Scientist: How does an antibody hold a mostly helical surface where acidic and basic side chains lie among leucines and aromatic rings? Burying a charge costs it its water, so a binder has to offer something in return. Our target is a CsbD-like domain-containing protein from Thiotrichaceae, and our binder is an antibody Fv.

The target sequence is: MDTNYLSANWHQVKGKVREQFGKLTDDDLLEIGGKVEVLVGKLQERYDLSLEEAEAAVTGLKIDAEGMKLETNL

The starting Fv is: VH: QVQLVQSGAEVKKPGASVKVSCKASGYTLTSHFMNWVRQAPGQGLEWMGEINPRLGDAYYDEKFQGRVTMTRDTSISTAYMELSRLRSDDTAVYYCARDAQGDMMSFDYWGQGTTVTVSS VL: DIQMTQSPSFLSASVGDRVTITCRASQSISKDLAWYQQKPEKAPKRLIYKASNLDSGVPSRFSGSGSGTEFTLTISSLQPEDFATYYCQQGLSNSWTFGQGTKLEIK

The predicted pose of the binder on its target:
Amino acid sequence: MDTNYLSANWHQVKGKVREQFGKLTDDDLLEIGGKVEVLVGKLQERYDLSLEEAEAAVTGLKIDAEGMKLETNL
Amino acid sequence: QVQLVQSGAEVKKPGASVKVSCKASGYTLTSHFMNWVRQAPGQGLEWMGEINPRLGDAYYDEKFQGRVTMTRDTSISTAYMELSRLRSDDTAVYYCARDAQGDMMSFDYWGQGTTVTVSS
Amino acid sequence: DIQMTQSPSFLSASVGDRVTITCRASQSISKDLAWYQQKPEKAPKRLIYKASNLDSGVPSRFSGSGSGTEFTLTISSLQPEDFATYYCQQGLSNSWTFGQGTKLEIK
């Protein structure tokens, strides 16, 4: 996922991120604020992932033209 | 019990600004996203934007971009919506609405509404 | 943006009738749909979330169903206090959109 897209569109996609990564909490969504580094850190913590694994999960996220679907390799 | 209490009715001239407040009680303001929705007389509901009260950043519907500002003061548990360069078609009831969060994808508590009338 | 279209826009029915209101999304929203009731001069009140989960304190005569693009709100036996306008809301997109509303009048 483009880091600029996540930060620019966080309000559009945060519900789908929560749905896609079910271990993220509501507090996690409030803390992330569209910052890719914070999302990566929360994924490491919640899923017990290495940095590389968490980055791959975020890179695998895609938002179609309607902003409705996220795709991940987790 | 969760409550959202909004400021009182306003009458404004075209070109002016209005700032509506929404005081939260019964929960911690920074634990939920806060939304603003308006309803023109006899019309449906129109989402205006949301604020992340923890970080203070806000996101606005494209229709209102450049005219709306959403803020909060966490020390008094209050969210604000300011709409500038008012027009007669901004006459509406303005609501704050709390994001239910979790997987509910809905607004679980609403303020009582603030009527804003824009007239010459 | 996901467009939400309700039908009918206006409905007149008698106490005791079974009433069904339909909401159609312009694209699939899975089950991320809520229903609200709004009485005159009042804020909306959530009835149902995630298409079919009844909110606390909502009478059991209310039910919701559907997935994808088609959703229904059903009132199994209409009561006088059900006179209101009903709105659906999609929760999939962060640009929260509402149906145009269904005004329900009791004969």

Colleague: The structures and outcomes here all come from computed predictions, with nothing measured. HC and LC mark the binder's heavy and light chains, each numbered sequentially rather than by an antibody scheme. Each mutant is made from the parent, meaning the best design so far, and compared with it.

Scientist: Is this binder improved by HC Y59T?

Colleague: It appears not; predicted binding worsens. In the parent, this CDR-H2 tyrosine rests against target H11. The mutant has no reliable placement, but threonine is probably too short to replace the ring's contact.

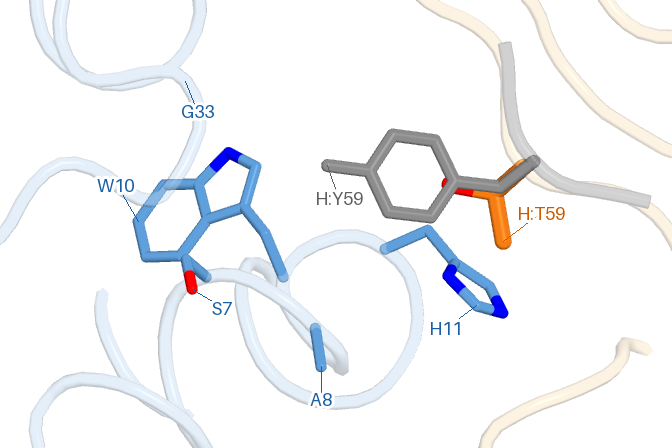
HC Y59T is overlaid on the parent's pose, with the old side chain gray, the new one orange, and target residues including W10 and H11 blue. These views use one predicted model apiece and draw its polar contacts as dashes; the text follows the consensus of the predictions, so the two can differ.

Scientist: Tell me whether HC F33K together with HC Q101N affects binding.

Colleague: It seems to: predicted binding weakens sharply. HC F33 in CDR-H1 lies against target K14 and L30, and HC Q101 in CDR-H3 against target D26. The new contacts are uncertain. Lysine would put a positive charge beside target K14, a plausible penalty, but the two swaps cannot be judged separately.

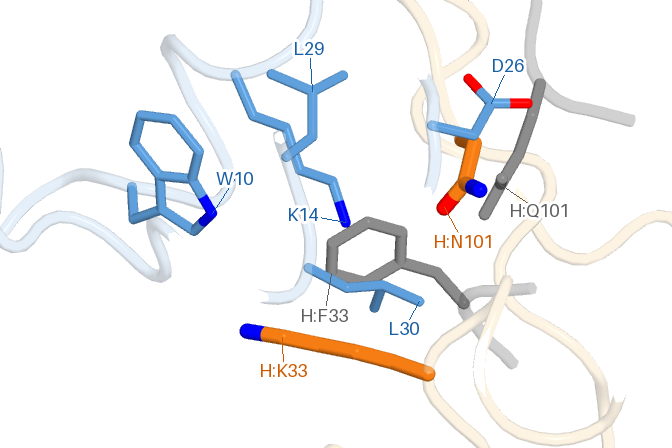
HC F33K and HC Q101N are shown with target K14, D26 and L30.

Scientist: Would you expect HC R54M to destabilise the complex?

Colleague: Yes, it is likely to be greatly destabilised. This CDR-H2 arginine forms salt bridges with target D27 and E31 and leans on target L30. The mutant's pose is unresolved. Methionine could offer the leucine a greasy surface, but it has no charge for the acids, which may explain the loss.

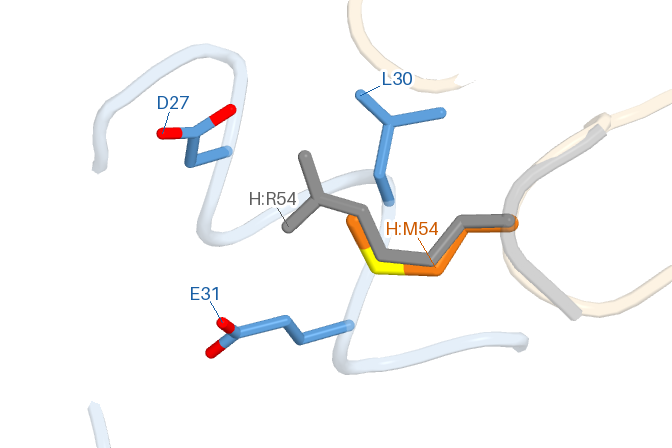
HC R54M is laid onto the parent's pose beside target D27, L30 and E31.

Scientist: Is the LC N94D mutant a stronger or weaker binder than the parent?

Colleague: Neither; it is predicted to be about on par. The CDR-L3 asparagine touches target Q12, whereas the aspartate hydrogen-bonds through its backbone to target H11. That looks like an even trade, and the parent stays.

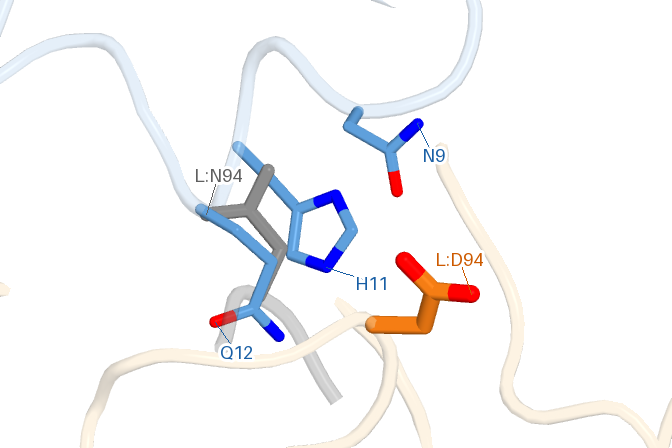
LC N94D appears near target N9, H11 and Q12, with the parent laid onto the mutant's pose.

Scientist: True or false: HC S31M would cost the binder some of its binding.

Colleague: True, the model predicts a loss. This CDR-H1 serine only grazes target L30, and the mutant cannot be placed with confidence, so the contacts do not explain the result.

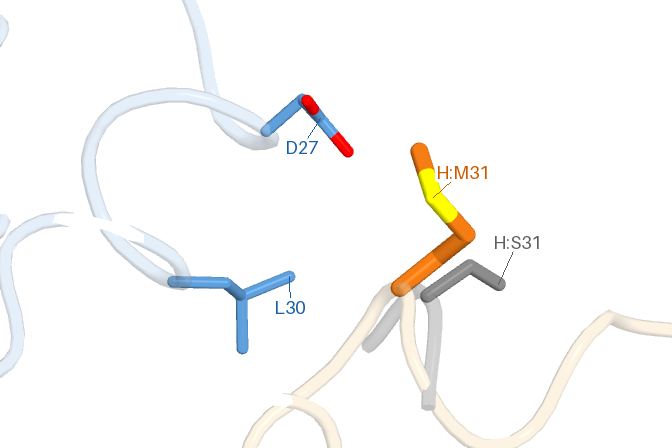
HC S31M is shown with target D27 and L30.

Scientist: Is the binder improved by combining HC S31L and LC N94L?

Colleague: It appears not; predicted binding is far worse. Polar residues beside target L30 and Q12, respectively, both become leucine, and no dependable pose emerges. Bulk at the first site or lost polarity at the second might be responsible.

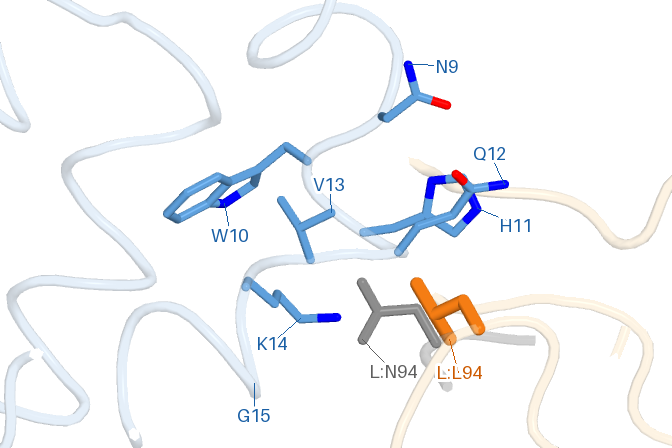
LC N94L is overlaid on the parent's pose near target N9, H11 and Q12.

Scientist: Tell me whether HC F33W with HC G102I changes how the binder holds the target.

Colleague: It seems to: modelled binding becomes much weaker. In the parent, HC F33 meets target K14 and L30, while the backbone of HC G102 in CDR-H3 hydrogen-bonds to target D26. The mutant's arrangement is unclear. Tryptophan may be too large, or isoleucine may prevent a close approach or backbone shape that glycine allows.

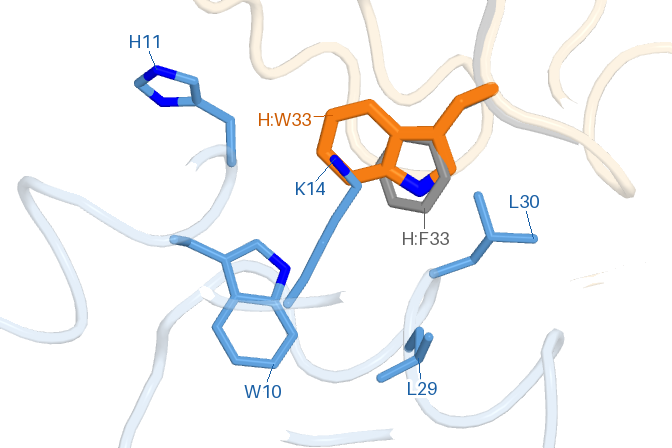
HC F33W is laid onto the parent's pose among target W10, K14 and L30.

Scientist: Would you expect HC R54S plus HC Y59R to destabilise the complex?

Colleague: Yes, a large loss of stability is predicted. These swaps remove both the charge that pairs with target D27 and E31 and the ring against target H11. There is no trustworthy new pose, but the result fits the losses with HC R54M and HC Y59T.

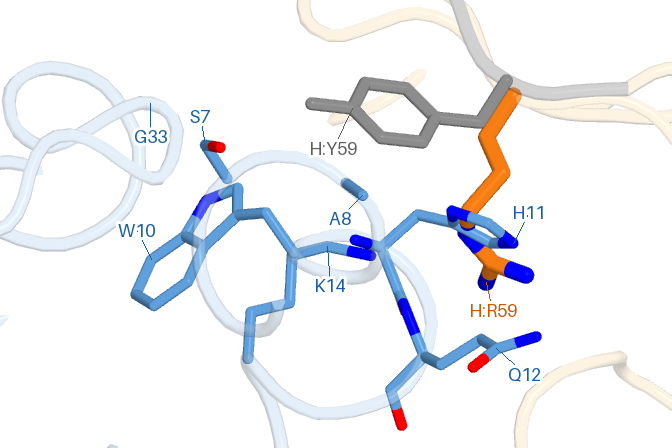
HC Y59R is superimposed on the parent's pose near target W10, H11 and K14.

Scientist: Does HC N52Y make a stronger or weaker binder than the parent?

Colleague: Much weaker, by prediction. This CDR-H2 asparagine hydrogen-bonds to the backbone of target L30. Where the tyrosine settles is unknown, but such a bond needs the right reach, and a long ring probably overshoots and crowds the site.

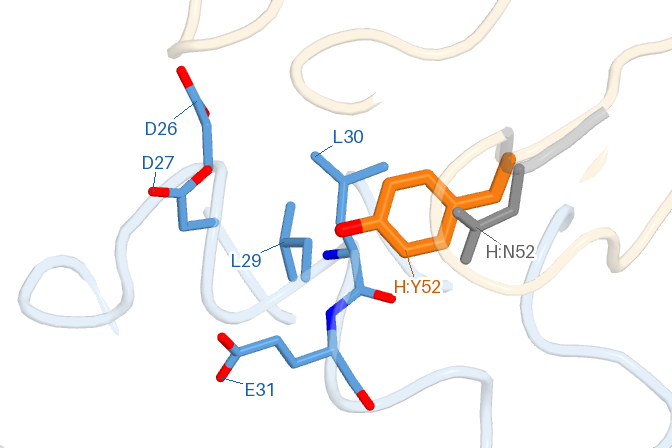
HC N52Y is overlaid on the parent's pose beside target L29, L30 and E31.

Scientist: True or false: HC F33Y would give up some binding.

Colleague: False; it gains predicted binding. Tyrosine keeps the ring's contacts with target K14 and L30 and adds a hydrogen bond to target W10. The hydroxyl is the only chemical difference, so that bond is the likely source of the gain. This mutant becomes the parent.

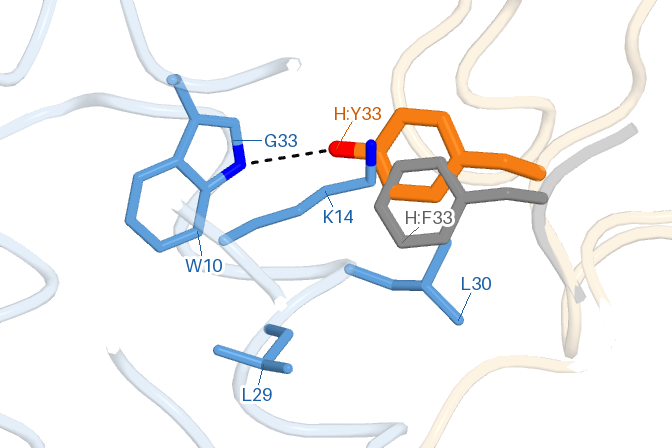
HC F33Y is shown with target W10, K14 and L30.

Scientist: Is this parent improved by HC S31E and HC L55I together?

Colleague: It appears not; computed binding worsens. HC S31 brushes target L30, and HC L55 in CDR-H2 skims target L30 through G33, as well as K35. With such light contacts and no settled pose for the mutant, the cause remains open.

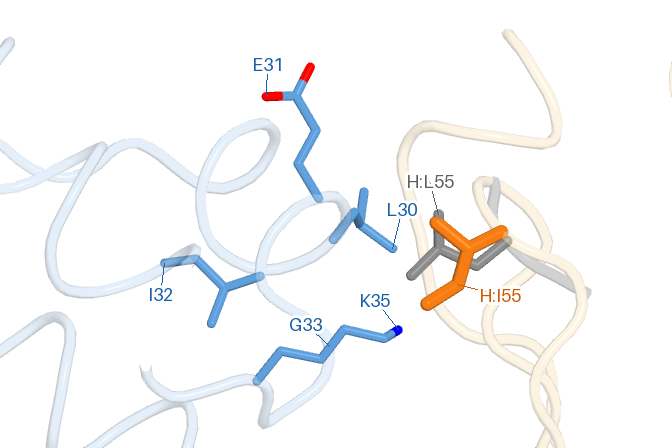
HC L55I is shown beside target L30, E31, I32, G33 and K35.

Scientist: Tell me whether HC R54K affects binding.

Colleague: It doesn't appear to in the predictions. Lysine keeps the salt bridges to target D27 and E31 and the contact with L30, and also lies against E31. Set beside the methionine result, this suggests that positive charge matters more than arginine's particular shape. The parent keeps arginine.

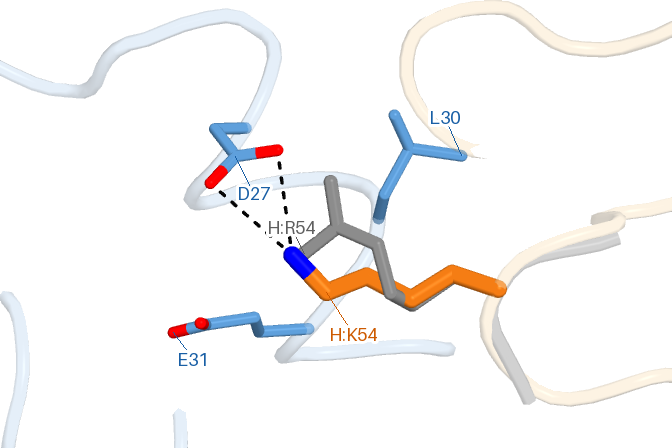
HC R54K is shown with target D27, L30 and E31.

Scientist: Would you expect LC L92S with LC S93G to destabilise the complex?

Colleague: No, the complex is predicted to be stabilised. In the current parent, LC L92 rests on target M68, whereas the serine uses its backbone to hydrogen-bond to target Q12. LC position 93 only brushes target H11 and Q12, before and after. Elsewhere, LC K50 gains a salt bridge with target E19, and LC W96 gains packing and a hydrogen bond with target H11. Smaller residues may let CDR-L3 settle differently, though neither swap can take sole credit. Both carry forward.

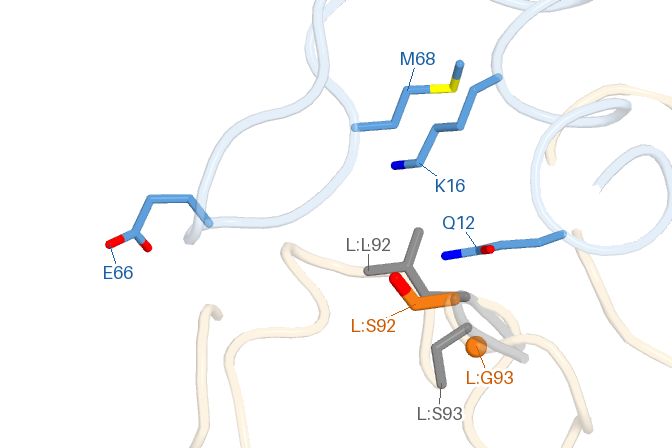
LC L92S and LC S93G are shown with target Q12, K16, E66 and M68.

Scientist: Is the HC Y33V mutant stronger or weaker than the parent?

Colleague: Far weaker, the model predicts. Here the tyrosine hydrogen-bonds to target W10 and the backbone of L29 while pressing against K14 and L30. Valine makes neither bond and scarcely reaches the latter two. The salt bridge from HC D99 to target K14 also goes, as do the contacts of HC D103 with target E19 and HC M105 with target G15. The ring may therefore help seat CDR-H3 too.

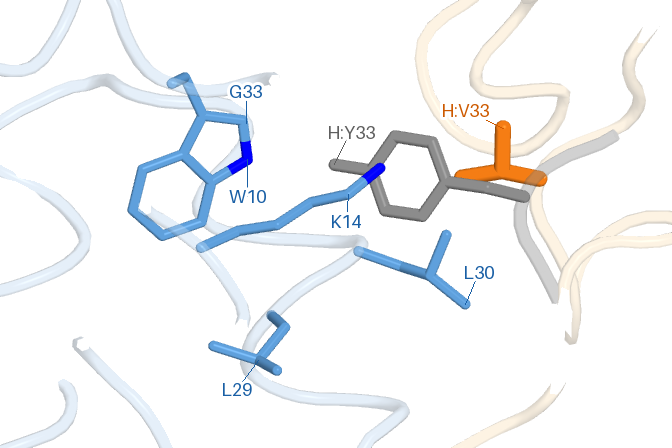
HC Y33V is shown among target W10, K14, L29 and L30.

Scientist: True or false: HC Q101S with LC N94T would cost some binding.

Colleague: False; predicted binding improves, and both swaps join the parent. The serine touches target D26 more lightly than glutamine does. The threonine's backbone hydrogen-bonds to target H11, where this parent's asparagine only skims N9, H11 and Q12. LC N94D makes that bond too without a gain, so the bond alone may not be the reason.

Elsewhere, HC M104 settles against target R18 and L29, and LC S28 trades contact with target E66 for a hydrogen bond to the backbone of target A65. HC D103 also loses contact with target E19, which probably eases repulsion between the acids. The benefit may lie in these wider shifts.

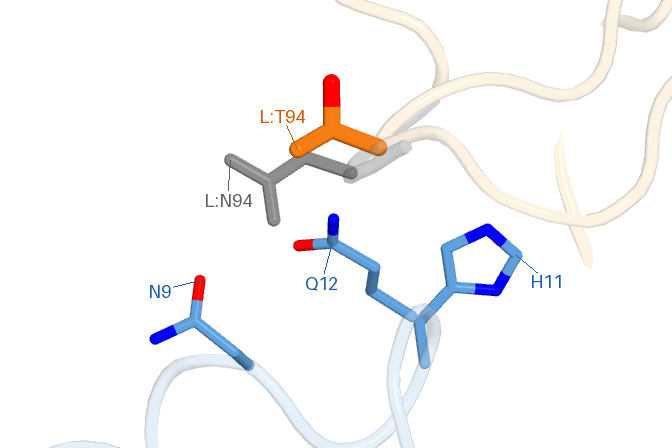
LC N94T is shown with target N9, H11 and Q12.

Scientist: Is the binder improved by HC D103N with HC M104V?

Colleague: It appears not; binding is expected to worsen. In CDR-H3, the aspartate hardly reaches target G15, while asparagine hydrogen-bonds to that residue's backbone and lies against it and target R18. Valine, however, loses methionine's hold on target R18 and L29. The salt bridge from HC D99 to target K14 disappears, along with the bonds from LC S28 and LC S30 to the backbone of target A65 and E66. Those losses seem to outweigh the new contacts, so the parent stays.

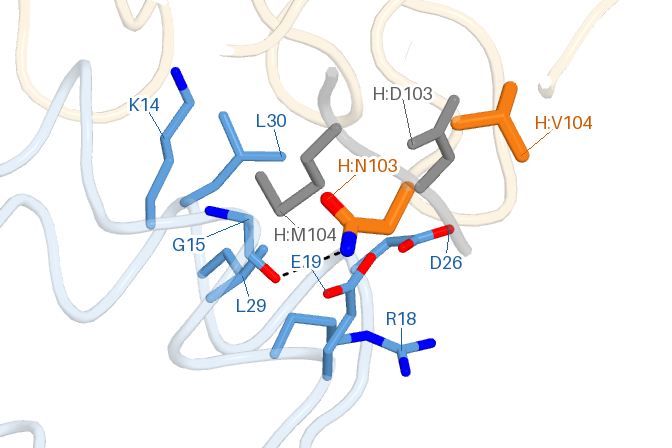
HC D103N and HC M104V are shown with target G15, R18, E19 and L29.

Scientist: Which design ranks best overall?

Colleague: The one carrying HC F33Y, HC Q101S, LC L92S, LC S93G and LC N94T. It is predicted to bind far better than the start, with a confidently modelled interface.

Its sequence is: VH: QVQLVQSGAEVKKPGASVKVSCKASGYTLTSHYMNWVRQAPGQGLEWMGEINPRLGDAYYDEKFQGRVTMTRDTSISTAYMELSRLRSDDTAVYYCARDASGDMMSFDYWGQGTTVTVSS VL: DIQMTQSPSFLSASVGDRVTITCRASQSISKDLAWYQQKPEKAPKRLIYKASNLDSGVPSRFSGSGSGTEFTLTISSLQPEDFATYYCQQGSGTSWTFGQGTKLEIK

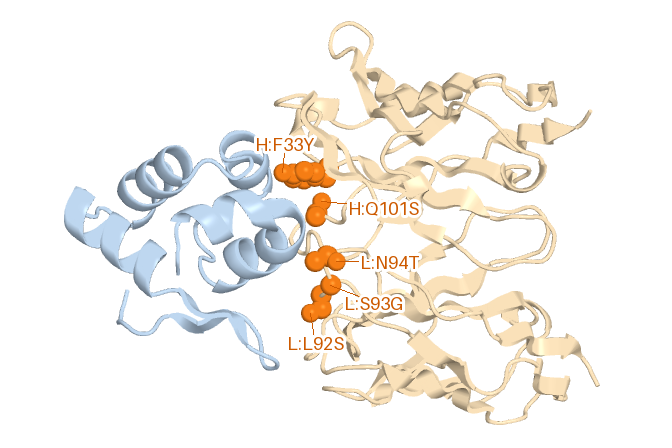
The whole final complex shows the target in pale blue and the binder in pale orange, with side chains that differ from the start as orange spheres.

Scientist: What does this target want from a binder?

Colleague: The predictions favor tyrosine at HC 33, with its ring against target K14 and L30 and a hydrogen bond to W10. They favor a short polar side chain at HC 52 for the backbone of target L30, and arginine or lysine at HC 54 for target D27 and E31. In the best model, HC W47, HC Y59 and LC W96 give target H11 aromatic neighbours. HC E50 and HC D99 pair with target K14, LC D32 with target K16, and LC K50 with target E19.

With less certainty, because the swaps come in pairs, they favor serine, glycine and threonine at LC 92 to 94, serine at HC 101, glycine at HC 102 and methionine at HC 104. They argue against losing the ring at HC 33 or HC 59, neutralising HC 54, or adding bulk at HC 31 or HC 52.